How does a protein grip a surface where acidic side chains lie among oily and aromatic ones? Covering nonpolar groups is generally favorable, but taking water away from a carboxylate carries a cost. A nanobody meets this problem on our target, a bacterial nucleotidyltransferase domain-containing protein.

Target sequence: MIPATGKTQVERVVRAFAEELVKRLGGQIYEVIWYGSTARGDAEEESDIDVAVICQSDDAKAEDFIWTIASEFGLEHDTFLDVRVISGERFYGEWGQLSYLAEDIQKEGIPIWKRSERATATN

Starting nanobody: EVQLQASGGGFVQPGGSLRLSCAASGYTDSLHIVGWFRQAPGKEREFVSAITLTDSGKTYYADSVKGRFTISRDNSKNTVYLQMNSLRAEDTATYYCAPIPGRQSLRQLIRSPYWGQGTQVTVSS

A model of the two together, with the target as the first chain:
């Protein structure tokens, strides 16, 4: 089943993916954001579902682990996820504000899950 | 680099069985998921089955093969198997095994031009 054109069903899939990420990675996951053509509502039926995962680290080990989870989830739920892994330092910093990708995610993305503010306390 | 080699195809009558092998060699550190794919003439390549090579050993199947095909692995020989039972004419295809990389959607992988040779399975009376 490829649910790329039904926004309600796609949102349900992305929420289930976010739950799986948090189940496996806990506090390392800061935010999960659904974006791109499926979030805008202009996707073709075979479009990938674009998901940004904002997390503690975006080094190679973190990317490999999160992508392995995404691939397993996609196989298990018969869906296609295109995941972008971005550290919180980069996403919330100035470099995150300058890229076309970050702009697309921040301005057009639909927040799906966000870590409690206790872990992100400010001065 | 990891190299995956599919083998074991052949001719079989409807209702028959075949077992395909996918042998891994070379550098396997990043080989986390192995998938079987197939392509019939004039059709797009499609996903058949996958197995994780991690502790979990989870298996996945396309709906069209569930209950008929079984994927498994032999850790001592770095080999993945696809046992195909109750074969139908619609299963006739070239079968390929490939790593499922984490940084690429399955749909992007299926449409890639970089597939090696496969092993032919022909189901015919």
């Amino acid at each position: 089943m490829i649910p790329a054109t039904g926004k309600t069903q796609v949102e349900r899939v992305v929420r289930a993916f976010a739950e799986e990420l948090v189940k496996r990675l806990g506090g390392q996951i800061y935010e999960v954001i659904w974006y791109g053509s499926t979030a805008r509502g202009d996707a073709e039926e075979e479009s990938d579902i674009d998901v940004a995962v904002i997390c503690q680290s975006d080094d190679a080990k973190a990317e490999d682990f999160i992508w392995t989870i995404a691939s397993e989830f996609g196989l298990e739920h018969d869906t296609f996820l295109d995941v972008r892994v971005i550290s919180g330092e980069r996403f919330y910093g100035e470099w995150g504000q300058l890229s076309y990708l970050a702009e697309d995610i921040q301005k057009e993305g639909i927040p799906i899950w966000k870590r409690s503010e206790r872990a992100t306390a400010t001065n | 680099e990891v190299q995956l080699q599919a083998s074991g195809g052949g001719f079989v009558q409807p209702g028959g069985s075949l077992r395909l092998s996918c042998a891994a060699s070379g550098y396997t550190d990043s080989l986390h998921i192995v998938g079987w794919f197939r392509q019939a003439p004039g059709k797009e390549r499609e996903f058949v089955s996958a197995i994780t090579l991690t502790d979990s050993g989870k298996t996945y199947y396309a709906d069209s093969v569930k209950g008929r095909f079984t994927i498994s692995r032999d850790n001592s020989k770095n080999t993945v198997y696809l046992q195909m039972n109750s074969l139908r004419a619609e299963d006739t295809a070239t079968y390929y095994c490939a790593p499922i990389p984490g940084r690429q959607s399955l749909r992007q992988l299926i449409r890639s031009p970089y597939w090696g040779q496969g092993t032919q399975v022909t189901v015919s009376s």

All structures and outcomes here are computed, and none comes from a measurement. Numbering is sequential along each chain and follows no antibody scheme. Each step changes the running best binder, initially the starting nanobody, whose recognition loops are CDR1, CDR2 and CDR3.

## Step 1: Arg111Gln

Binder Arg111, in CDR3, forms a salt bridge with target Glu46. What happens when neutral glutamine replaces it?

Result: Predicted affinity holds steady, and the starting design stays. Gln111 has no lasting target contact, which suggests that the bridge contributes little.

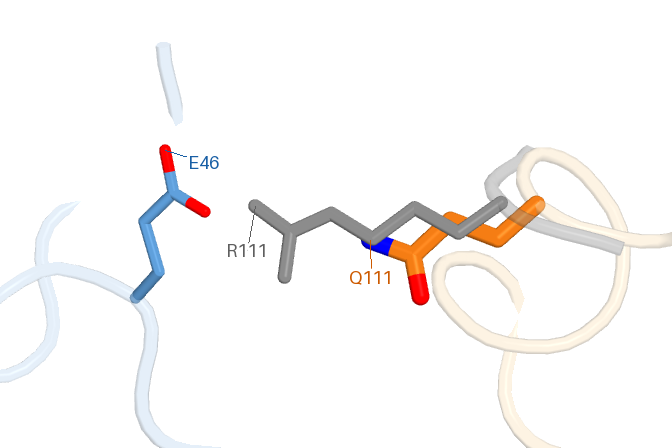
Arg111Gln near target Glu46, with the old side chain gray, the new one orange and the target blue. Dashes in these pictures mark polar contacts in a single prediction; the text counts only contacts that most of the models share.

## Step 2: Leu106Ile

Leu106 in CDR3 rests against target Phe80. Does its isomer, isoleucine, behave differently?

Result: The designs are about level by the score, so leucine stays. Ile106 lies against target Leu75 instead, apparently an even trade of nonpolar contacts.

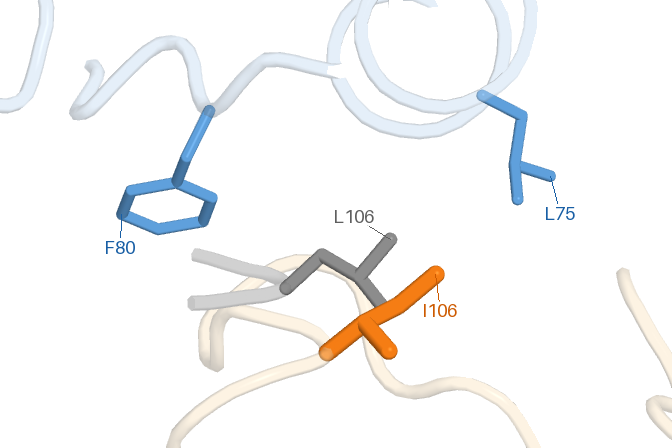
Leu106Ile with target Leu75 and Phe80.

## Step 3: Gly102Pro, Arg103Asn and Arg107Lys

In CDR3, Gly102 grazes target Trp67 and Ser71, while Arg103 touches Trp67 and pairs with target Glu63. Binder Arg107 contacts target Glu46 and Phe80, hydrogen-bonding to the Glu46 backbone. What comes of changing all three?

Result: Predicted binding hardly moves, and none is kept. Pro102 and Asn103 touch target Trp67, Asn103 hydrogen-bonds to the backbone of target Val83, and Lys107 pairs with target Glu46. Gains and losses may cancel.

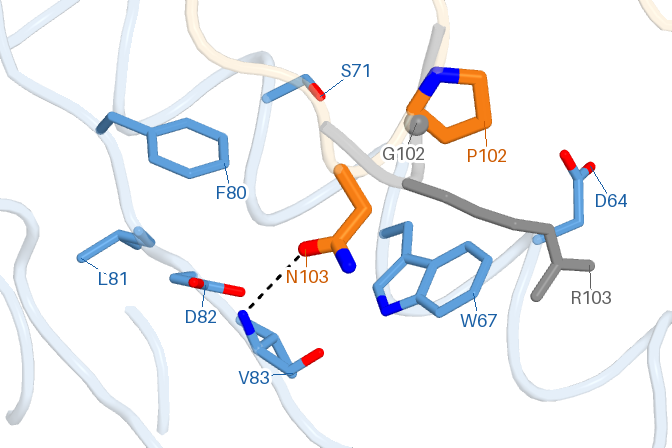
Arg103Asn and Gly102Pro, with target residues including Trp67, Ser71 and Val83.

## Step 4: His32Asn, Gly102Asn and Ser105Ala

His32 in CDR1 brushes target Thr68. In CDR3, Gly102 skims target Trp67 and Ser71, and Ser105 hydrogen-bonds to target Asp48. How does redistributing polar groups play out?

Result: Predicted affinity is much the same, and the set is dropped. Asn32 has no steady partner, Asn102 makes a backbone hydrogen bond to target Ser71, and Ala105 meets target Phe80. Binder Lys58 gains a bridge to target Glu72 while binder Ile100 leaves target Leu75, perhaps another balanced exchange.

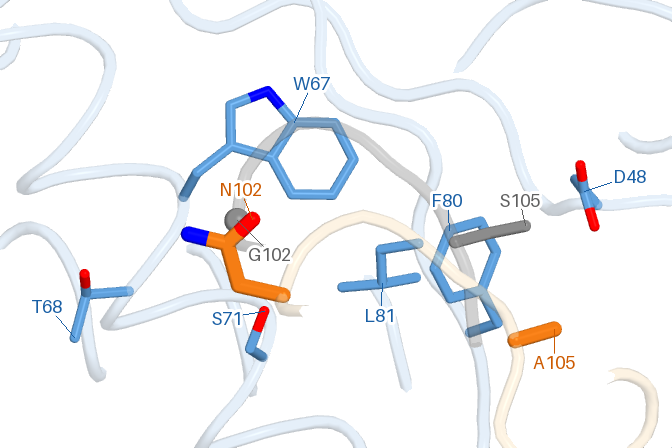
Gly102Asn and Ser105Ala, with target residues including Asp48, Ser71 and Phe80.

## Step 5: Arg111Pro

What if proline replaces Arg111, the salt-bridge partner of target Glu46?

Result: The change is predicted to destabilize the complex and is discarded. No reliable pose emerges. Since glutamine loses the bridge harmlessly, proline's restricted backbone is the likelier cause.

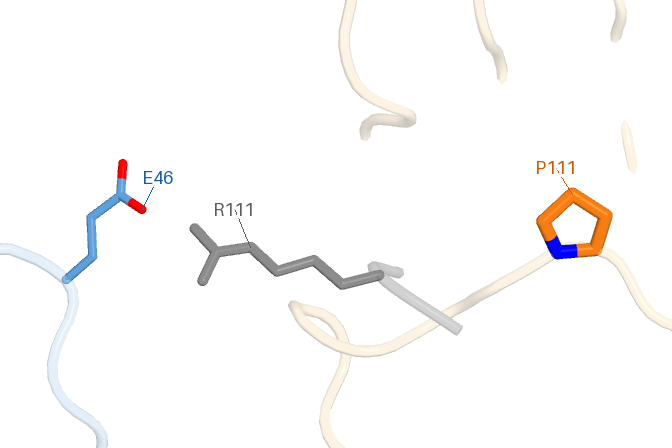
Arg111Pro laid onto the earlier design's pose, beside target Glu46.

## Step 6: Gly102Phe

Gly102 makes only glancing contact with target Trp67 and Ser71. What does an aromatic ring do here?

Result: The score sees little difference, so glycine stays. Phe102 lies against Asp64, Trp67 and Thr68 on the target helix, and binder Lys58 and Ile100 shift contacts as in step 4. Added contact need not raise predicted affinity.

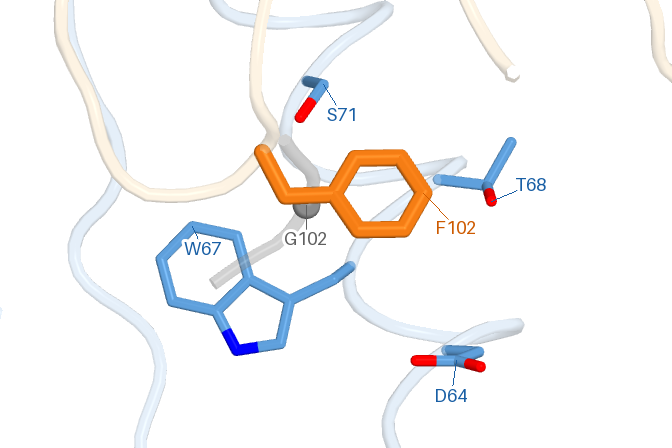
Gly102Phe with target Asp64, Trp67, Thr68 and Ser71.

## Step 7: Gln108Lys

Gln108 in CDR3 just reaches target Asp48 and Asp82. How does a positive charge fare in its place?

Result: Predicted affinity rises, making this the running best. Lys108 forms a salt bridge with target Asp82, so charge complementarity is the likely reason. Elsewhere, binder Pro101 settles against target Trp67 and Thr68, and binder Arg103 against target Ala60. Binder Lys58 moves away from the like-charged target Arg24, and binder Ile100 leaves target Leu75.

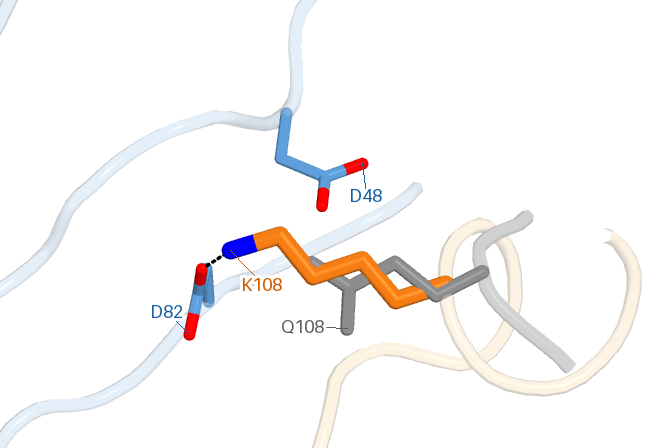
Gln108Lys with target Asp48 and Asp82.

## Step 8: Ser30Asp

Ser30 in CDR1 lightly touches target Asp64. What follows from making it acidic?

Result: Predicted binding is essentially unchanged, and serine stays. Asp30 sits near the like charge of target Asp64, but water may screen the repulsion.

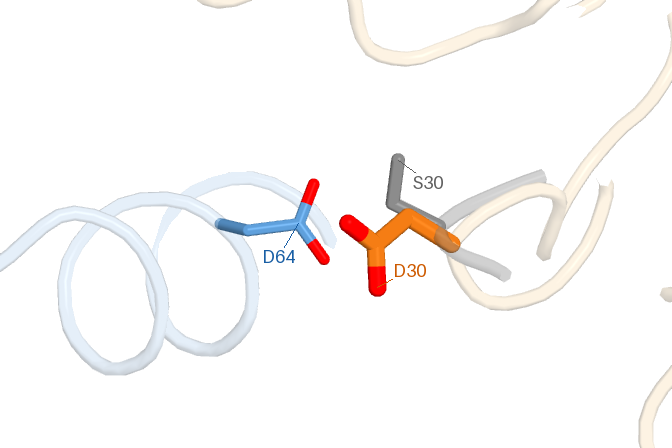
Ser30Asp beside target Asp64.

## Step 9: Ile33Trp

Ile33 in CDR1 sits against target Leu75. How does the interface respond to a bigger hydrophobic residue?

Result: Predicted affinity falls sharply, and the change is rejected. The binder has no dependable placement, possibly because tryptophan cannot fit against the target helix.

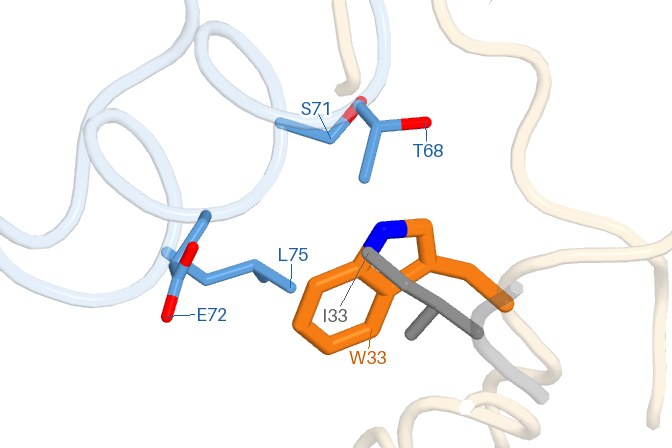
Ile33Trp with target Thr68, Ser71, Glu72 and Leu75.

## Step 10: Arg103Asn

Arg103 now bridges to target Glu63 and Asp64, touches target Ala60 and Trp67, and hydrogen-bonds to the Ala60 backbone. What does asparagine do on its own?

Result: It is predicted to diminish binding, so arginine stays. Asn103 merely brushes target Phe80, and binder Pro101 loses its packing against the helix. Reach and charge probably matter, although step 3, with companion changes and an earlier design, tolerates their loss.

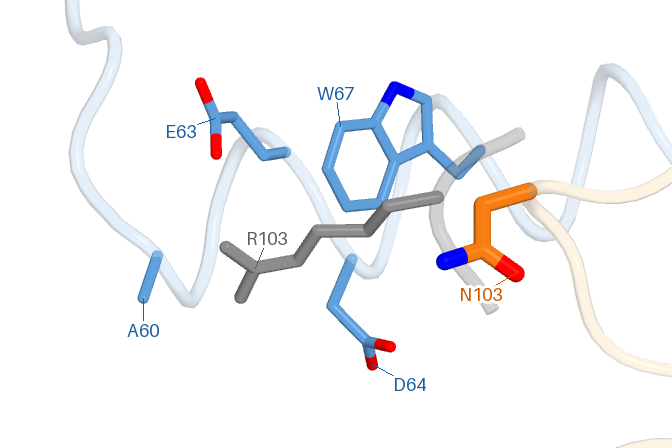
Arg103Asn with target Ala60, Glu63, Asp64 and Trp67.

## Step 11: Arg107Ser

Arg107 lies across target Glu46, Asp48 and Phe80, bonding to the Glu46 backbone and pairing with Asp48. What if it shrinks to serine?

Result: The variant is inferior by the score and is set aside. Ser107 hydrogen-bonds to target Asp48 and still touches Phe80, but no longer reaches Glu46. Lost charge or lost bulk could be responsible.

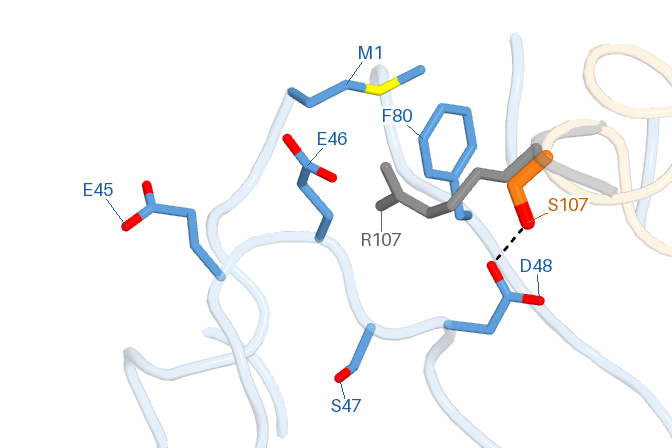
Arg107Ser, with target residues including Glu46, Asp48 and Phe80.

## Step 12: Gln104Gly

Gln104 in CDR3 grazes target Trp67. Does removing its side chain matter?

Result: Predicted affinity stays level, and the running best stands. Gly104 skims target Asp82. Binder His32 and Arg107 gain hydrogen bonds while binder Arg103 loses target Ala60, shifts that may offset each other.

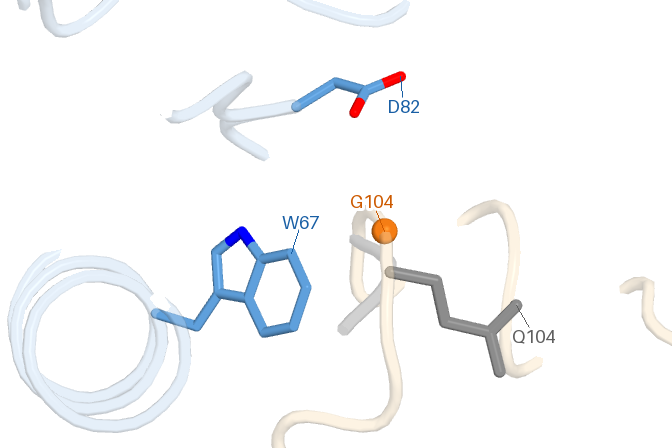
Gln104Gly with target Trp67 and Asp82.

## Step 13: Ser30Arg, Thr54Ser and Arg107Leu

Ser30 brushes target Asp64, Thr54 in CDR2 has no steady partner, and Arg107 spans target Glu46, Asp48 and Phe80. How do these changes fare together?

Result: They are predicted to stabilize the complex, and all three enter the running best. Arg30 bridges to target Asp64, Ser54 remains free, and Leu107 covers target Ser47, Asp48 and Phe80. Binder His32 hydrogen-bonds to target Asp64, binder Ile100 regains target Leu75, and binder Pro101 trades its packing for a backbone hydrogen bond to target Ser71. No single change can take the credit, but the contrast with step 11 hints that bulk matters more than charge at 107.

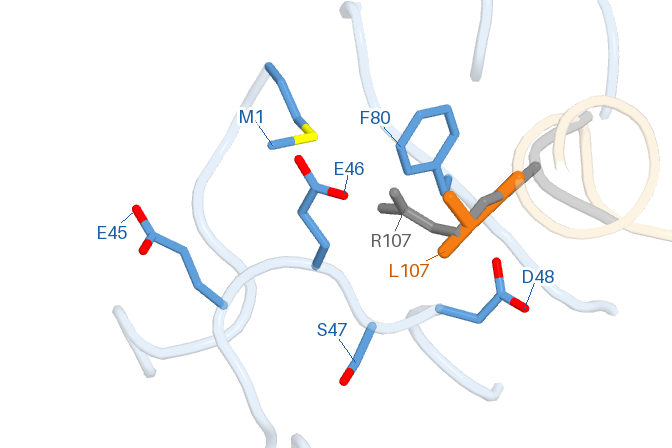
Arg107Leu, with target residues including Ser47, Asp48 and Phe80.

## Step 14: Gly102Arg

Gly102 still skims Trp67 and Ser71 on the target's acidic helix. What does arginine do there?

Result: It is predicted to diminish binding greatly and is dropped. With no trustworthy pose, contacts cannot explain the loss.

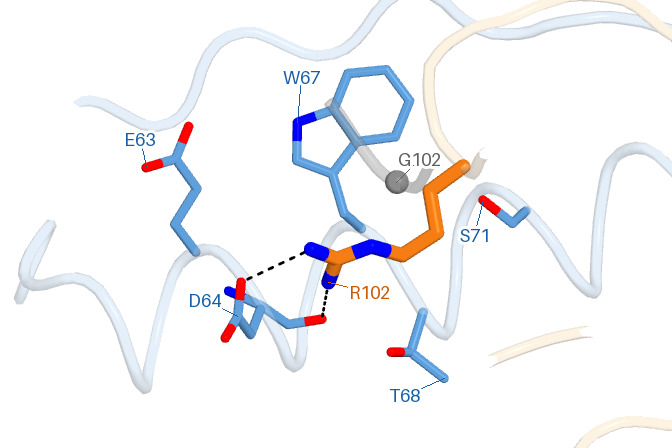
Gly102Arg with target Glu63, Asp64, Trp67, Thr68 and Ser71.

## Step 15: Gly102Val

What about compact, uncharged valine at the same spot beside target Trp67 and Ser71?

Result: Predicted affinity falls steeply, again without a reliable pose, so glycine stays. The starting design tolerates phenylalanine here, and proline or asparagine in combinations, so size alone is no explanation. The loop may have become less accommodating since then.

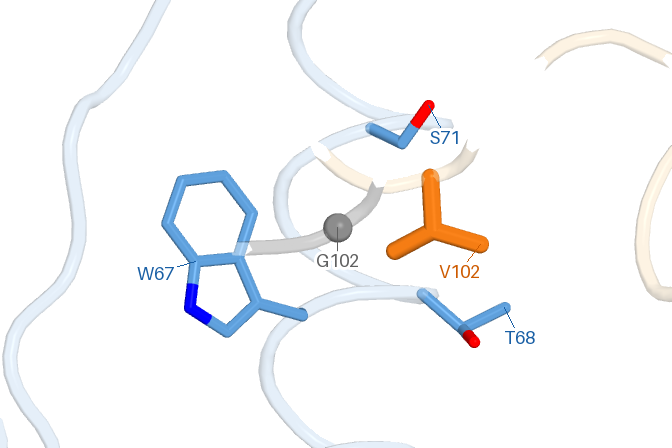
Gly102Val with target Trp67, Thr68 and Ser71.

## Step 16: Pro101Thr

Pro101 in CDR3 makes a backbone hydrogen bond to target Ser71. What happens when threonine replaces its rigid ring?

Result: The change is predicted to boost binding greatly and joins the running best. Thr101 only grazes target Trp67, Thr68 and Ser71, while binder Gly102 takes over the backbone bond and binder Ile100 leaves target Leu75. These contacts hardly explain so large a gain; a less strained loop is one possibility.

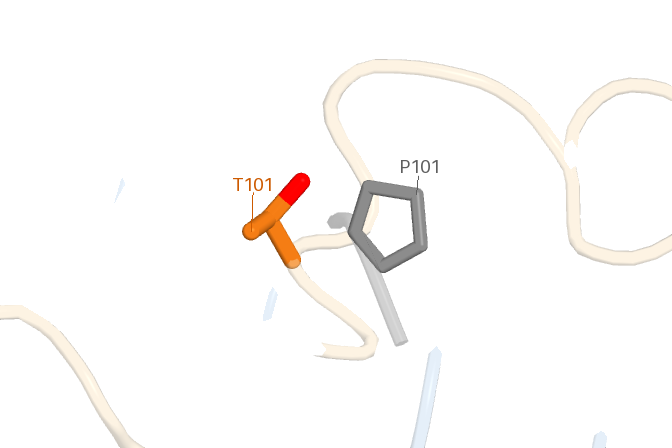
Pro101Thr, with no target residue close enough to be drawn.

## Step 17: Arg111Gln

Arg111 still pairs with target Glu46. How does glutamine fare in the altered CDR3?

Result: The score finds the two about equal, so arginine stays. Gln111 makes no lasting contact, again suggesting a dispensable bridge.

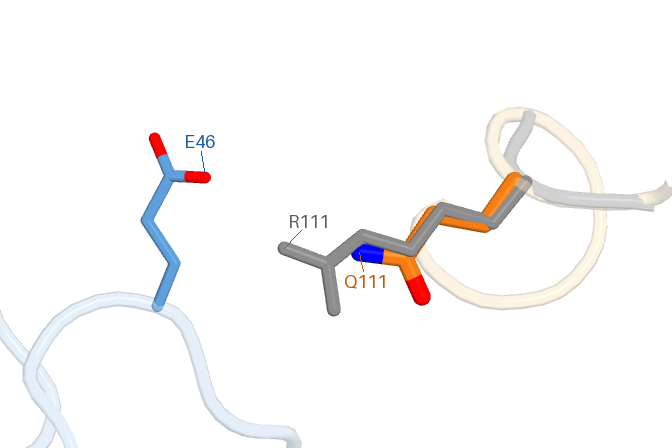
Arg111Gln beside target Glu46.

## What this target wants

The overall best design comes from step 16 and is far superior to the start by the score. It carries Ser30Arg, Thr54Ser, Pro101Thr, Arg107Leu and Gln108Lys, and its interface is confidently predicted.

Final sequence: EVQLQASGGGFVQPGGSLRLSCAASGYTDRLHIVGWFRQAPGKEREFVSAITLSDSGKTYYADSVKGRFTISRDNSKNTVYLQMNSLRAEDTATYYCAPITGRQSLLKLIRSPYWGQGTQVTVSS

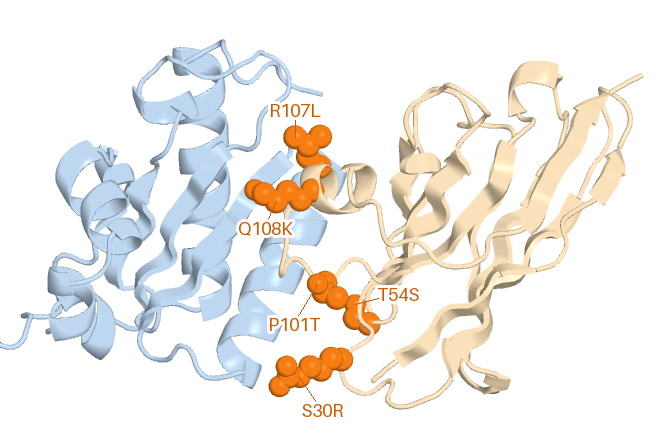
The final complex, with the target pale blue, the binder pale orange and side chains that differ from the start as orange spheres.

The predictions favor positive charge at particular binder positions. Lys108, which ends up bridging target Asp48 and Asp82, is the clearest case. Arg103 also seems worth keeping, though its final contact is packing against target Trp67. Binder Arg30 and His32 meet target Asp64, but neither one's contribution is isolated.

They also favor covering the nonpolar patches. Binder Phe47, Ala50 and Tyr60, all untested, surround target Leu75, while binder Leu106 and Leu107 cover target Phe80. Against the helix, the preferred CDR3 has threonine at 101 and glycine at 102, whose backbone bonds to target Ser71.

The predictions argue against tryptophan at binder position 33, serine at 107, proline at 111, asparagine alone at 103 and, in the later loop, arginine or valine at 102.